# Fitting a helical minibinder to ribosomal protein uL10

A proline, unusual within a helix, sat midway along the leucine-rich C-terminal stretch of the target, bacterial large ribosomal subunit protein uL10. A 78-residue minibinder of three helices lay against this stretch. All structures and outcomes described here were computed predictions, untested by experiment.

Target sequence: MRKKEKAQLIDRLQQVFSTCITSILTDYRGLSTHEMNSLRRRLDELNIEYRVVKNTLARFAAERAGKNELVGLFEGPVAIASGYGDVTEPAKVLADYINTSKSSLSIKGGVLSDRVLTSGEVMILATLPPREVLLARVVGGIQSPLSALVSHLATPIRGILTVLQARVQQMEEG

Starting binder: SEEEQERLMRRLIEQLESLERKIRSGETSDREIAREIRETLRTMEEIQAEFASGGYTELFIRLIQAMALMNRYLRLVQ

Structure prediction before any mutation:
């Protein structure tokens, strides 16, 4: 691969990690060509790109994007599903494919906006209902009690993340 | 309805605060904490659509992370 082509691939991957709404990293070992093409078609119908990556280039791109948590995930054969629409669609399609096809496809992790997700977090994302953007409700909700309650959730969510992360780590080390 | 959604969010806040206190104190058994986590996950599933809007993206991500950690805890309590 020429230096110019490598640089273009790195730039594209860095842009994906920086700007896509959802990117899901998968291990595609054991998928047949037919299975891979079937999966790619299902993702293409939703405007989700599914691309096999070279791990050395992907690690470099992840570092440039400030996503160093991703670097360790680029081991073995990796393909990335990248979406710019509904945040849940890439995870849902992949999870549904794994369940219905009994394929060896597995989820290694993901990126949601500017946050890195573990495989468990991606699986939770796959269970959520599709989001609807309701502009009229958002405008009318400037004085809504629900808007105030949502802002009050930030502290307790952060609190439970802190204590539960520590407890789970303790349990896993013991 | 908006009233029902408000009640669920208030319940979620109370559940999260209760879990945090119990985990910090270390005086509550893992079996009891796991039971409360299962109840909290059900509440989160009922209201999760409210966090998917563009104005709640950061909270939406943190909710996903909390649910994944709760599932991991449940597996470890086995």
């Amino acid at each position: 691969m020429r230096k110019k082509e490598k640089a273009q691939l790195i730039d594209r991957l860095q842009q994906v990690f920086s700007t896509c709404i959802t990117s899901i990293l998968t291990d595609y070992r054991g998928l047949s060509t037919h299975e891979m093409n079937s999966l790619r078609r299902r993702l293409d119908e939703l405007n989700i790109e599914y691309r096999v990556v070279k791990n050395t280039l992907a690690r470099f791109a992840a570092e440039r994007a400030g996503k160093n948590e991703l670097v360790g995930l680029f081991e073995g054969p990796v393909a990335i599903a990248s979406g710019y629409g509904d945040v849940t669609e890439p995870a849902k399609v992949l999870a549904d494919y794994i369940n219905t096809s009994k394929s060896s496809l597995s989820i290694k992790g993901g990126v949601l906006s500017d946050r890195v997700l573990t495989s468990g977090e991606v699986m939770i994302l796959a269970t959520l209902p599709p989001r609807e953007v309701l502009l009229a409700r958002v405008v009318g909700g400037i004085q809504s009690p629900l808007s105030a309650l949502v802002s009050h959730l930030a502290t307790p969510i952060r609190g439970i993340l802190t204590v539960l992360q520590a407890r789970v780590q303790q349990m896993e080390e013991g | 309805s908006e009233e029902e959604q408000e009640r669920l969010m208030r319940r979620l806040i109370e559940q999260l605060e209760s879990l945090e206190r119990k985990i910090r104190s270390g005086e509550t058994s893992d079996r009891e904490i796991a039971r409360e986590i299962r109840e909290t996950l059900r509440t989160m599933e009922e209201i999760q659509a409210e966090f998917a809007s563009g104005g709640y993206t950061e909270l939406f991500i943190r909710l996903i992370q909390a649910m994944a950690l709760m599932n991991r805890y449940l597996r470890l309590v086995q």

Each step altered the best design so far and was compared with it.

## Along the target's C-terminal helix

With I23W, the binder was predicted to rank far below the starting design. Binder Ile23, in helix 1, had rested against target Val163, and the variant had no reliable placement. The bulky indole may not have fitted that space.

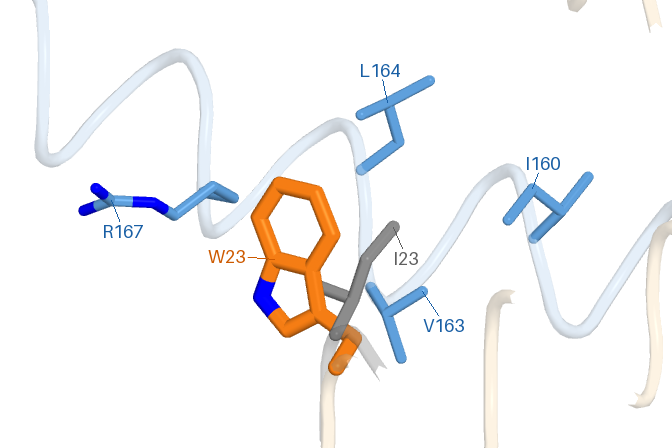
I23W overlaid on the earlier pose near target Val163 and Arg167, with the old side chain gray, the new one orange and target residues blue. Dashes in these pictures mark polar contacts in a single prediction; the discussion ignores those that don't recur across predictions.

With V77M applied, predicted binding was roughly maintained. At the end of helix 3, binder Val77 had only grazed target Met171. Methionine made fuller contact without evident benefit and was not kept.

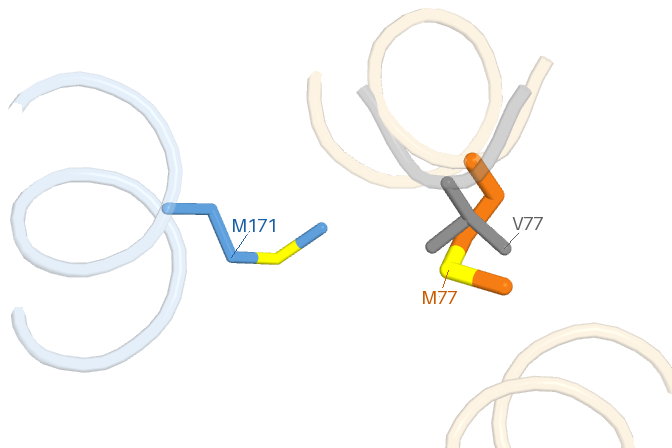
V77M beside target Met171.

Introduced into the starting design, L16F+I64L produced a loss in predicted binding. Binder Phe16 met target Pro156, Ile157 and Ile160, as leucine had, but position 64 in helix 3 lost its hold on target Glu121 and Ile124, and the binder shifted. Either change in side-chain shape could have been responsible.

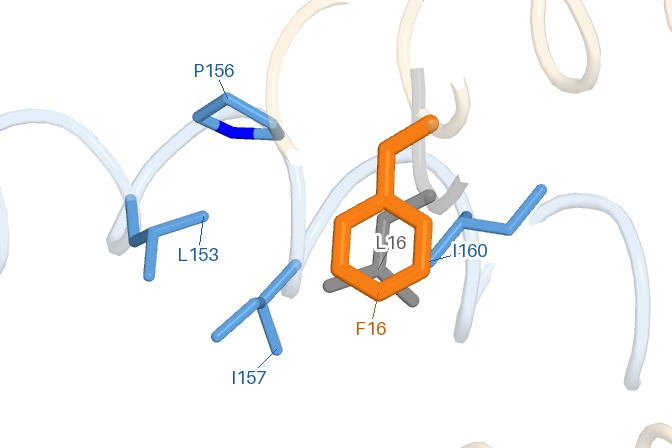
L16F among target Leu153, Pro156, Ile157 and Ile160.

Under M9L+A66V, the modeled interface became stronger, and both substitutions were carried forward. In helix 1, binder Met9 had touched target Leu146, Leu149 and Val150, whereas Leu9 lay against Leu149 and Leu153 in a shifted pose. In helix 3, Val66 kept alanine's contact with target Leu161 and added Ile160. Branched hydrocarbons plausibly suited this nonpolar surface, although their separate contributions were unknown.

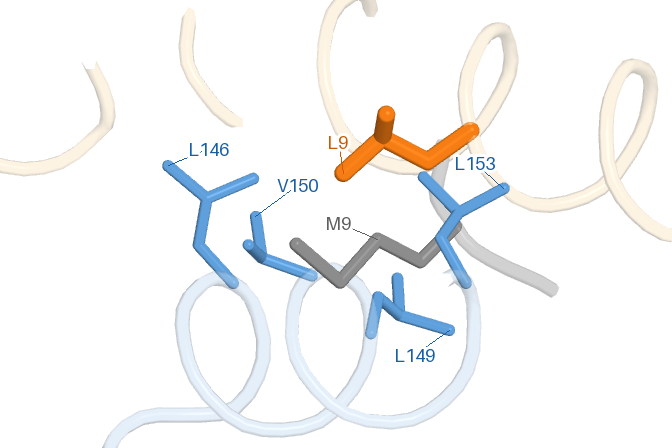
M9L with target Leu146, Leu149, Val150 and Leu153.

When L9R was modeled, the complex was destabilized. Binder Arg9 kept target Leu149 but lost Leu153, and nearby helix 1 residues lost contacts as the binder moved. A charge was probably costly among these leucines.

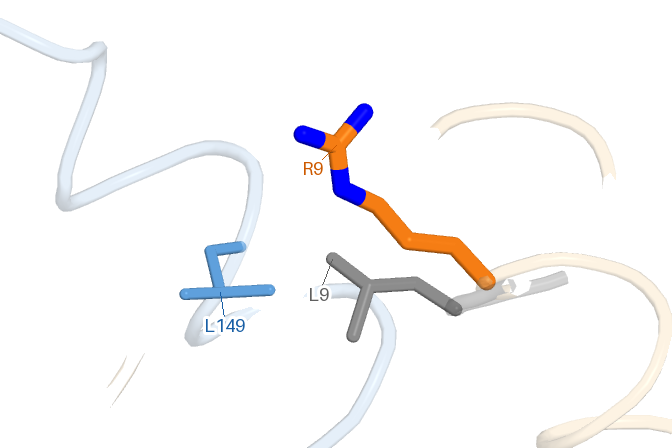
L9R beside target Leu149, with the old binder overlaid on the new pose.

With E58M+L76P, predicted affinity fell sharply, leaving no dependable pose. At opposite ends of helix 3, binder Glu58 had touched target Leu128, and binder Leu76 had covered target Val168, Met171 and Glu172. Proline, which lacks a backbone amide hydrogen, may have disrupted the helix, but its effect was not isolated.

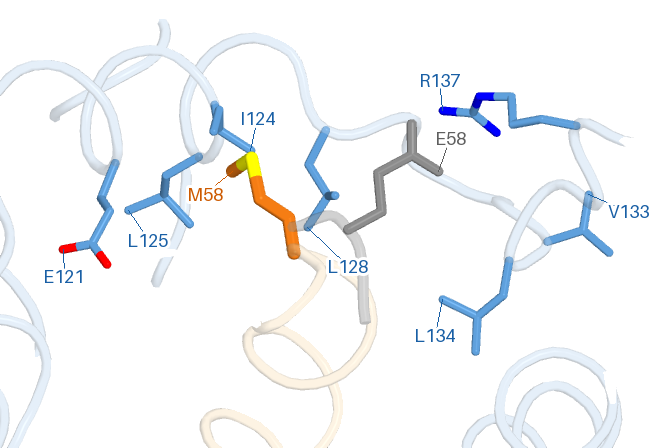
E58M overlaid on the earlier pose near target Leu125, Leu128 and Leu134.

With Q5V+R24W, the binder was expected to rank below the best design so far. Both helix 1 positions kept their respective target partners, Leu146 and Val163. The pose shifted, however, separating binder Phe51 from target Leu146 and binder Glu58 from target Leu128. The more hydrophobic side chains had found no new partners.

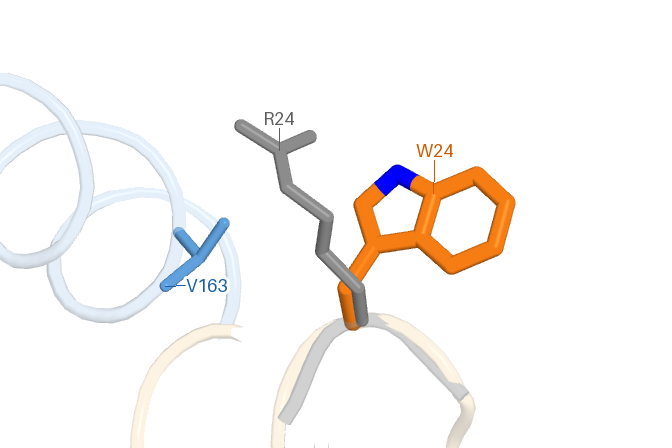
R24W beside target Val163, with the old binder overlaid on the new pose.

## The binder's loop and third helix

With Y56W applied, predicted binding was reduced. Binder Tyr56, in the loop before helix 3, had lain against target Leu146 and Val150 and hydrogen-bonded to Ser147. Tryptophan kept only the nonpolar contacts, and its larger ring may have fitted less well.

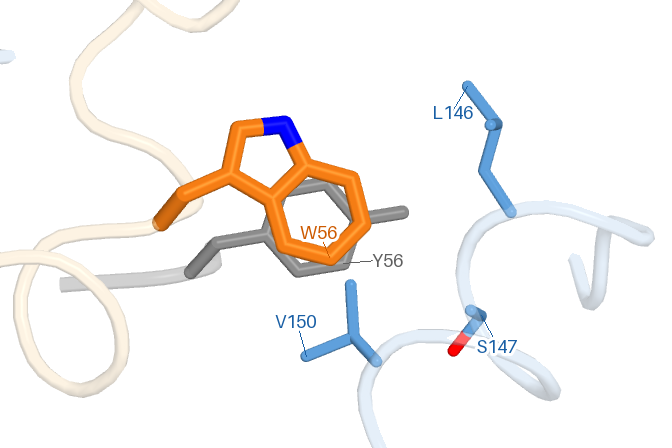
Y56W with target Leu146, Ser147 and Val150.

Introduced into the best design so far, Y56F+F60L produced a gain in predicted binding and was kept. Binder Phe56 touched the same target residues as tyrosine without the hydrogen bond, suggesting that the bond was dispensable. Position 60 exchanged target Arg115 for Leu128 and Pro129, plausible partners for a leucine, and binder Thr57 gained a hydrogen bond to the target's Pro129 backbone. The credit belonged to the pair.

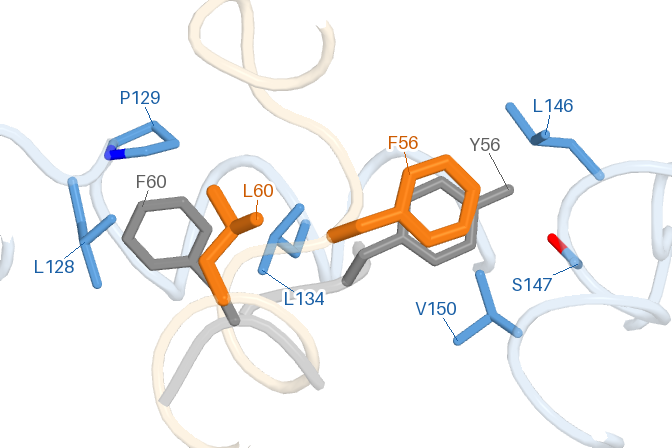
Y56F+F60L with target Leu128, Pro129, Leu146 and Val150.

Under L69S+N71Y, the modeled interface became much weaker, and the binder's position was uncertain. Binder Leu69 had nestled among target Leu161, Leu164, Gln165 and Val168, while binder Asn71 had hydrogen-bonded to target Glu121. Serine probably left a hydrophobic space unfilled, and tyrosine may have been too long to preserve the bond.

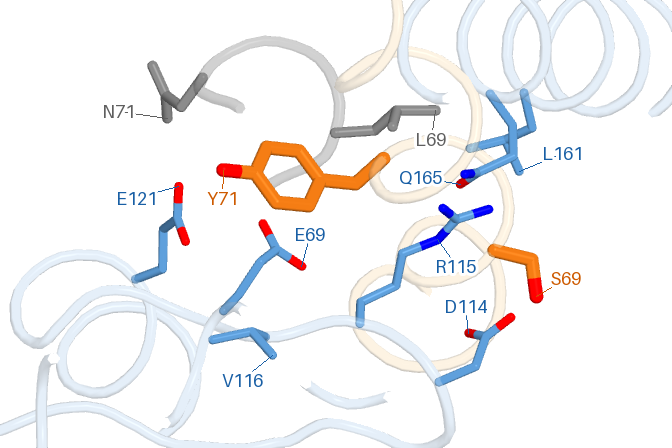
L69S+N71Y overlaid on the earlier pose near target Glu121, Leu161 and Gln165.

## Either side of the target's central proline

When R10K+L12A was modeled, the complex was destabilized. Binder Lys10 preserved arginine's contact with target Leu149, but Ala12 scarcely reached target Leu153, against which leucine had packed. Lost hydrophobic coverage was a reasonable explanation, though lysine could have contributed.

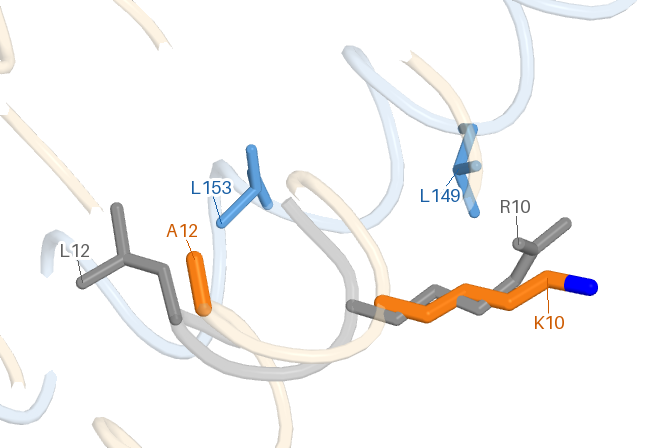
R10K+L12A beside target Leu149 and Leu153.

With D30K+Y73V, computed affinity fell steeply, and no trustworthy pose emerged. Binder Asp30, in helix 2, had formed a salt bridge with target Arg167, and binder Tyr73 had spanned target Leu164, Arg167, Val168 and Met171. Charge repulsion, removal of the broad ring, or both could have caused the decline.

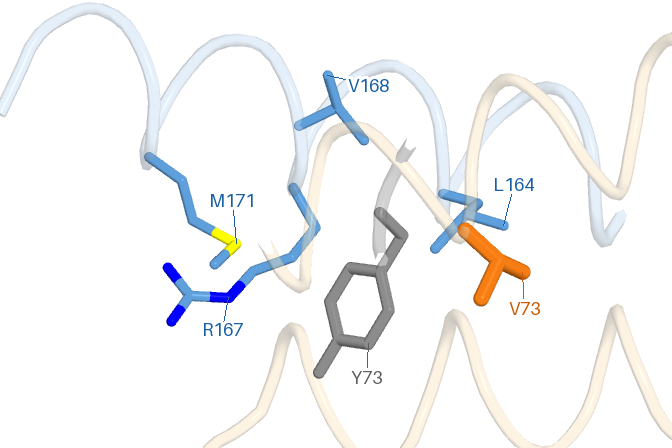
Y73V overlaid on the earlier pose near target Leu164, Arg167, Val168 and Met171.

## Around target Ile124, Leu128 and Val163

With Q5M+T57P, the binder was predicted to rank below the best design so far. Binder position 5 still touched target Leu146. At the start of helix 3, Pro57 met target Leu134 in place of Leu128 and Arg131, and the hydrogen bond to target Pro129 disappeared. Proline's inability to donate that bond may have contributed.

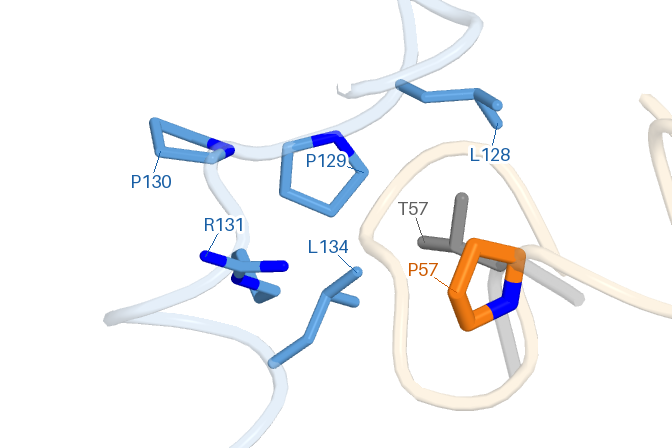
T57P with target Leu128, Pro129, Arg131 and Leu134.

With Q48I applied, predicted binding was enhanced, and the substitution was retained. This helix 2 position touched target Ile124 both before and after, so no new partner explained the gain. A hydrocarbon presumably matched that isoleucine better than a polar amide had.

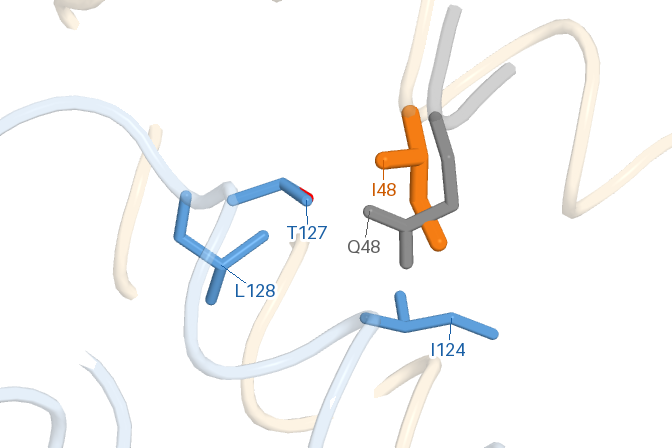
Q48I near target Ile124, Thr127 and Leu128.

Introduced together, E20K+R24D produced essentially no net change in predicted binding and was not kept. Binder position 20 stayed against target Gly159 and Val163, while the shorter Asp24 nearly lost Val163. Tolerance of the paired charge reversals suggested that this edge of helix 1 was permissive.

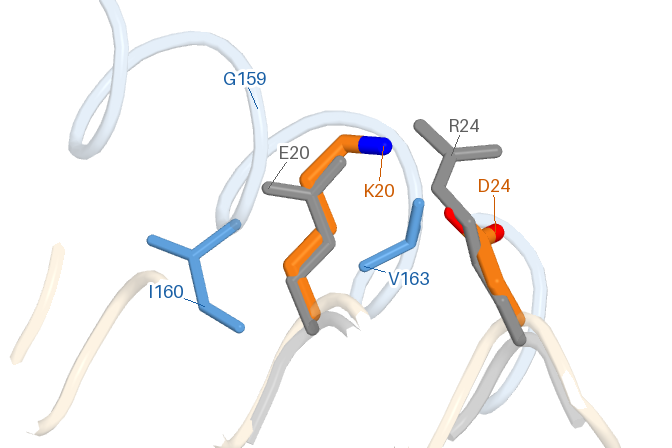
E20K+R24D near target Gly159, Ile160 and Val163.

Under E6A+A68M, the computed interface became far weaker. Binder Ala6 only brushed target Leu149, where glutamate had packed. Binder Ala68 had lightly touched target Arg115, Val116, Leu117 and Glu121, whereas methionine reached Ile124. The pose shifted, pulling binder Ile48 off target Ile124 and binder Thr57 off target Leu128 and Pro129. Crowding by methionine was one possible cause.

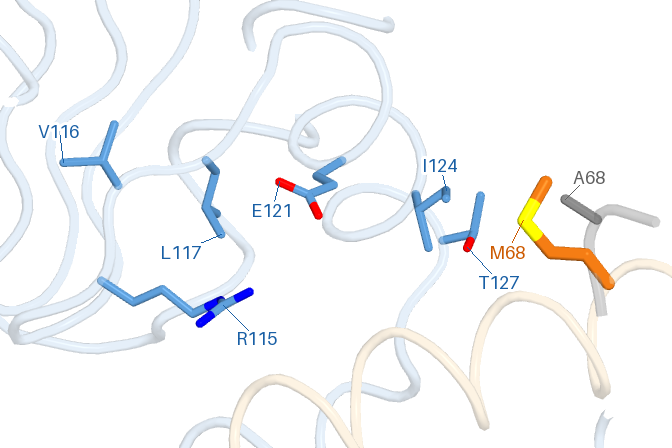
A68M among target Arg115, Leu117, Glu121 and Ile124.

When S53G+L60F was modeled, the complex was greatly destabilized. In the binder's loop, Ser53 had lacked a steady partner, and glycine merely skimmed target Arg137. Binder Phe60 kept target Leu128 but lost Pro129, while binder Phe51 and Phe56 both left target Leu146. A looser loop or the larger ring might have disturbed this corner.

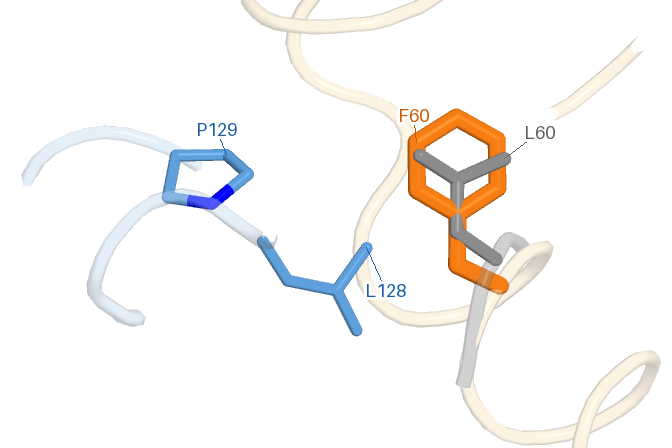
L60F beside target Leu128 and Pro129.

With E20Q, predicted affinity stayed about where it was. Binder Gln20 kept target Gly159 and Val163, added Ile160 and hydrogen-bonded to the backbone of target Pro156. These extra contacts brought no clear advantage, and the substitution was not adopted.

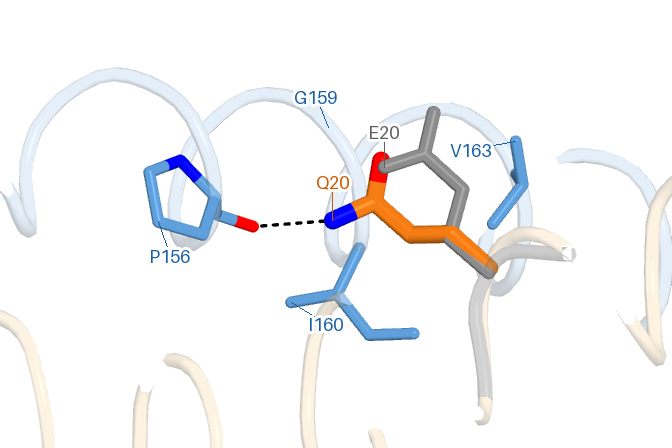
E20Q with target Pro156, Gly159, Ile160 and Val163.

## The whole interface

The best design overall carried M9L+Q48I+Y56F+F60L+A66V. It was predicted to bind far better than the starting design, with a confidently modeled interface.

Final binder: SEEEQERLLRRLIEQLESLERKIRSGETSDREIAREIRETLRTMEEIIAEFASGGFTELLIRLIQVMALMNRYLRLVQ

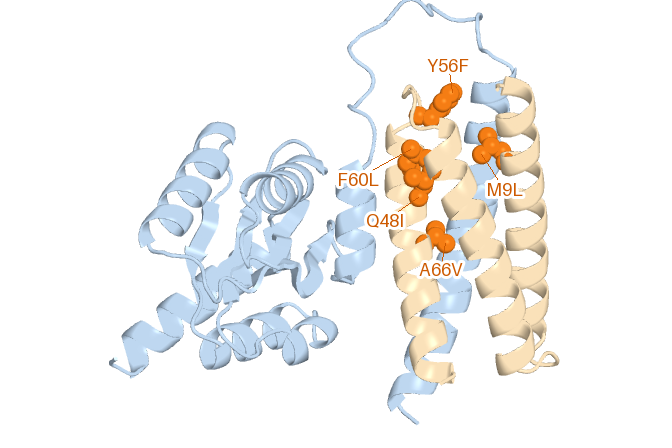
The final complex, with the target pale blue, the binder pale orange and side chains that differ from the start as orange spheres.

The predictions favored a nonpolar face along the target's helix from Leu146 to Met171. The binder supplied leucines at 9, 12, 16, 69 and 76, isoleucine at 23, valine at 66, and aromatic rings at 56 and 73. Against target Ile124, Leu128 and Pro129, they favored aliphatic side chains at binder positions 48, 60 and 64. The preferred design also kept polar links from binder Asp30, Thr57 and Asn71 to target Arg167, the Pro129 backbone and Glu121, respectively. Among the gains, only that of Ile48 was isolated.

The predictions argued against tryptophan at binder position 23 or 56 and arginine at 9. Less directly, paired substitutions cautioned against proline at 57 or 76, smaller residues at 12, 69 or 73, added bulk at 60 or 68, and a positive charge facing target Arg167.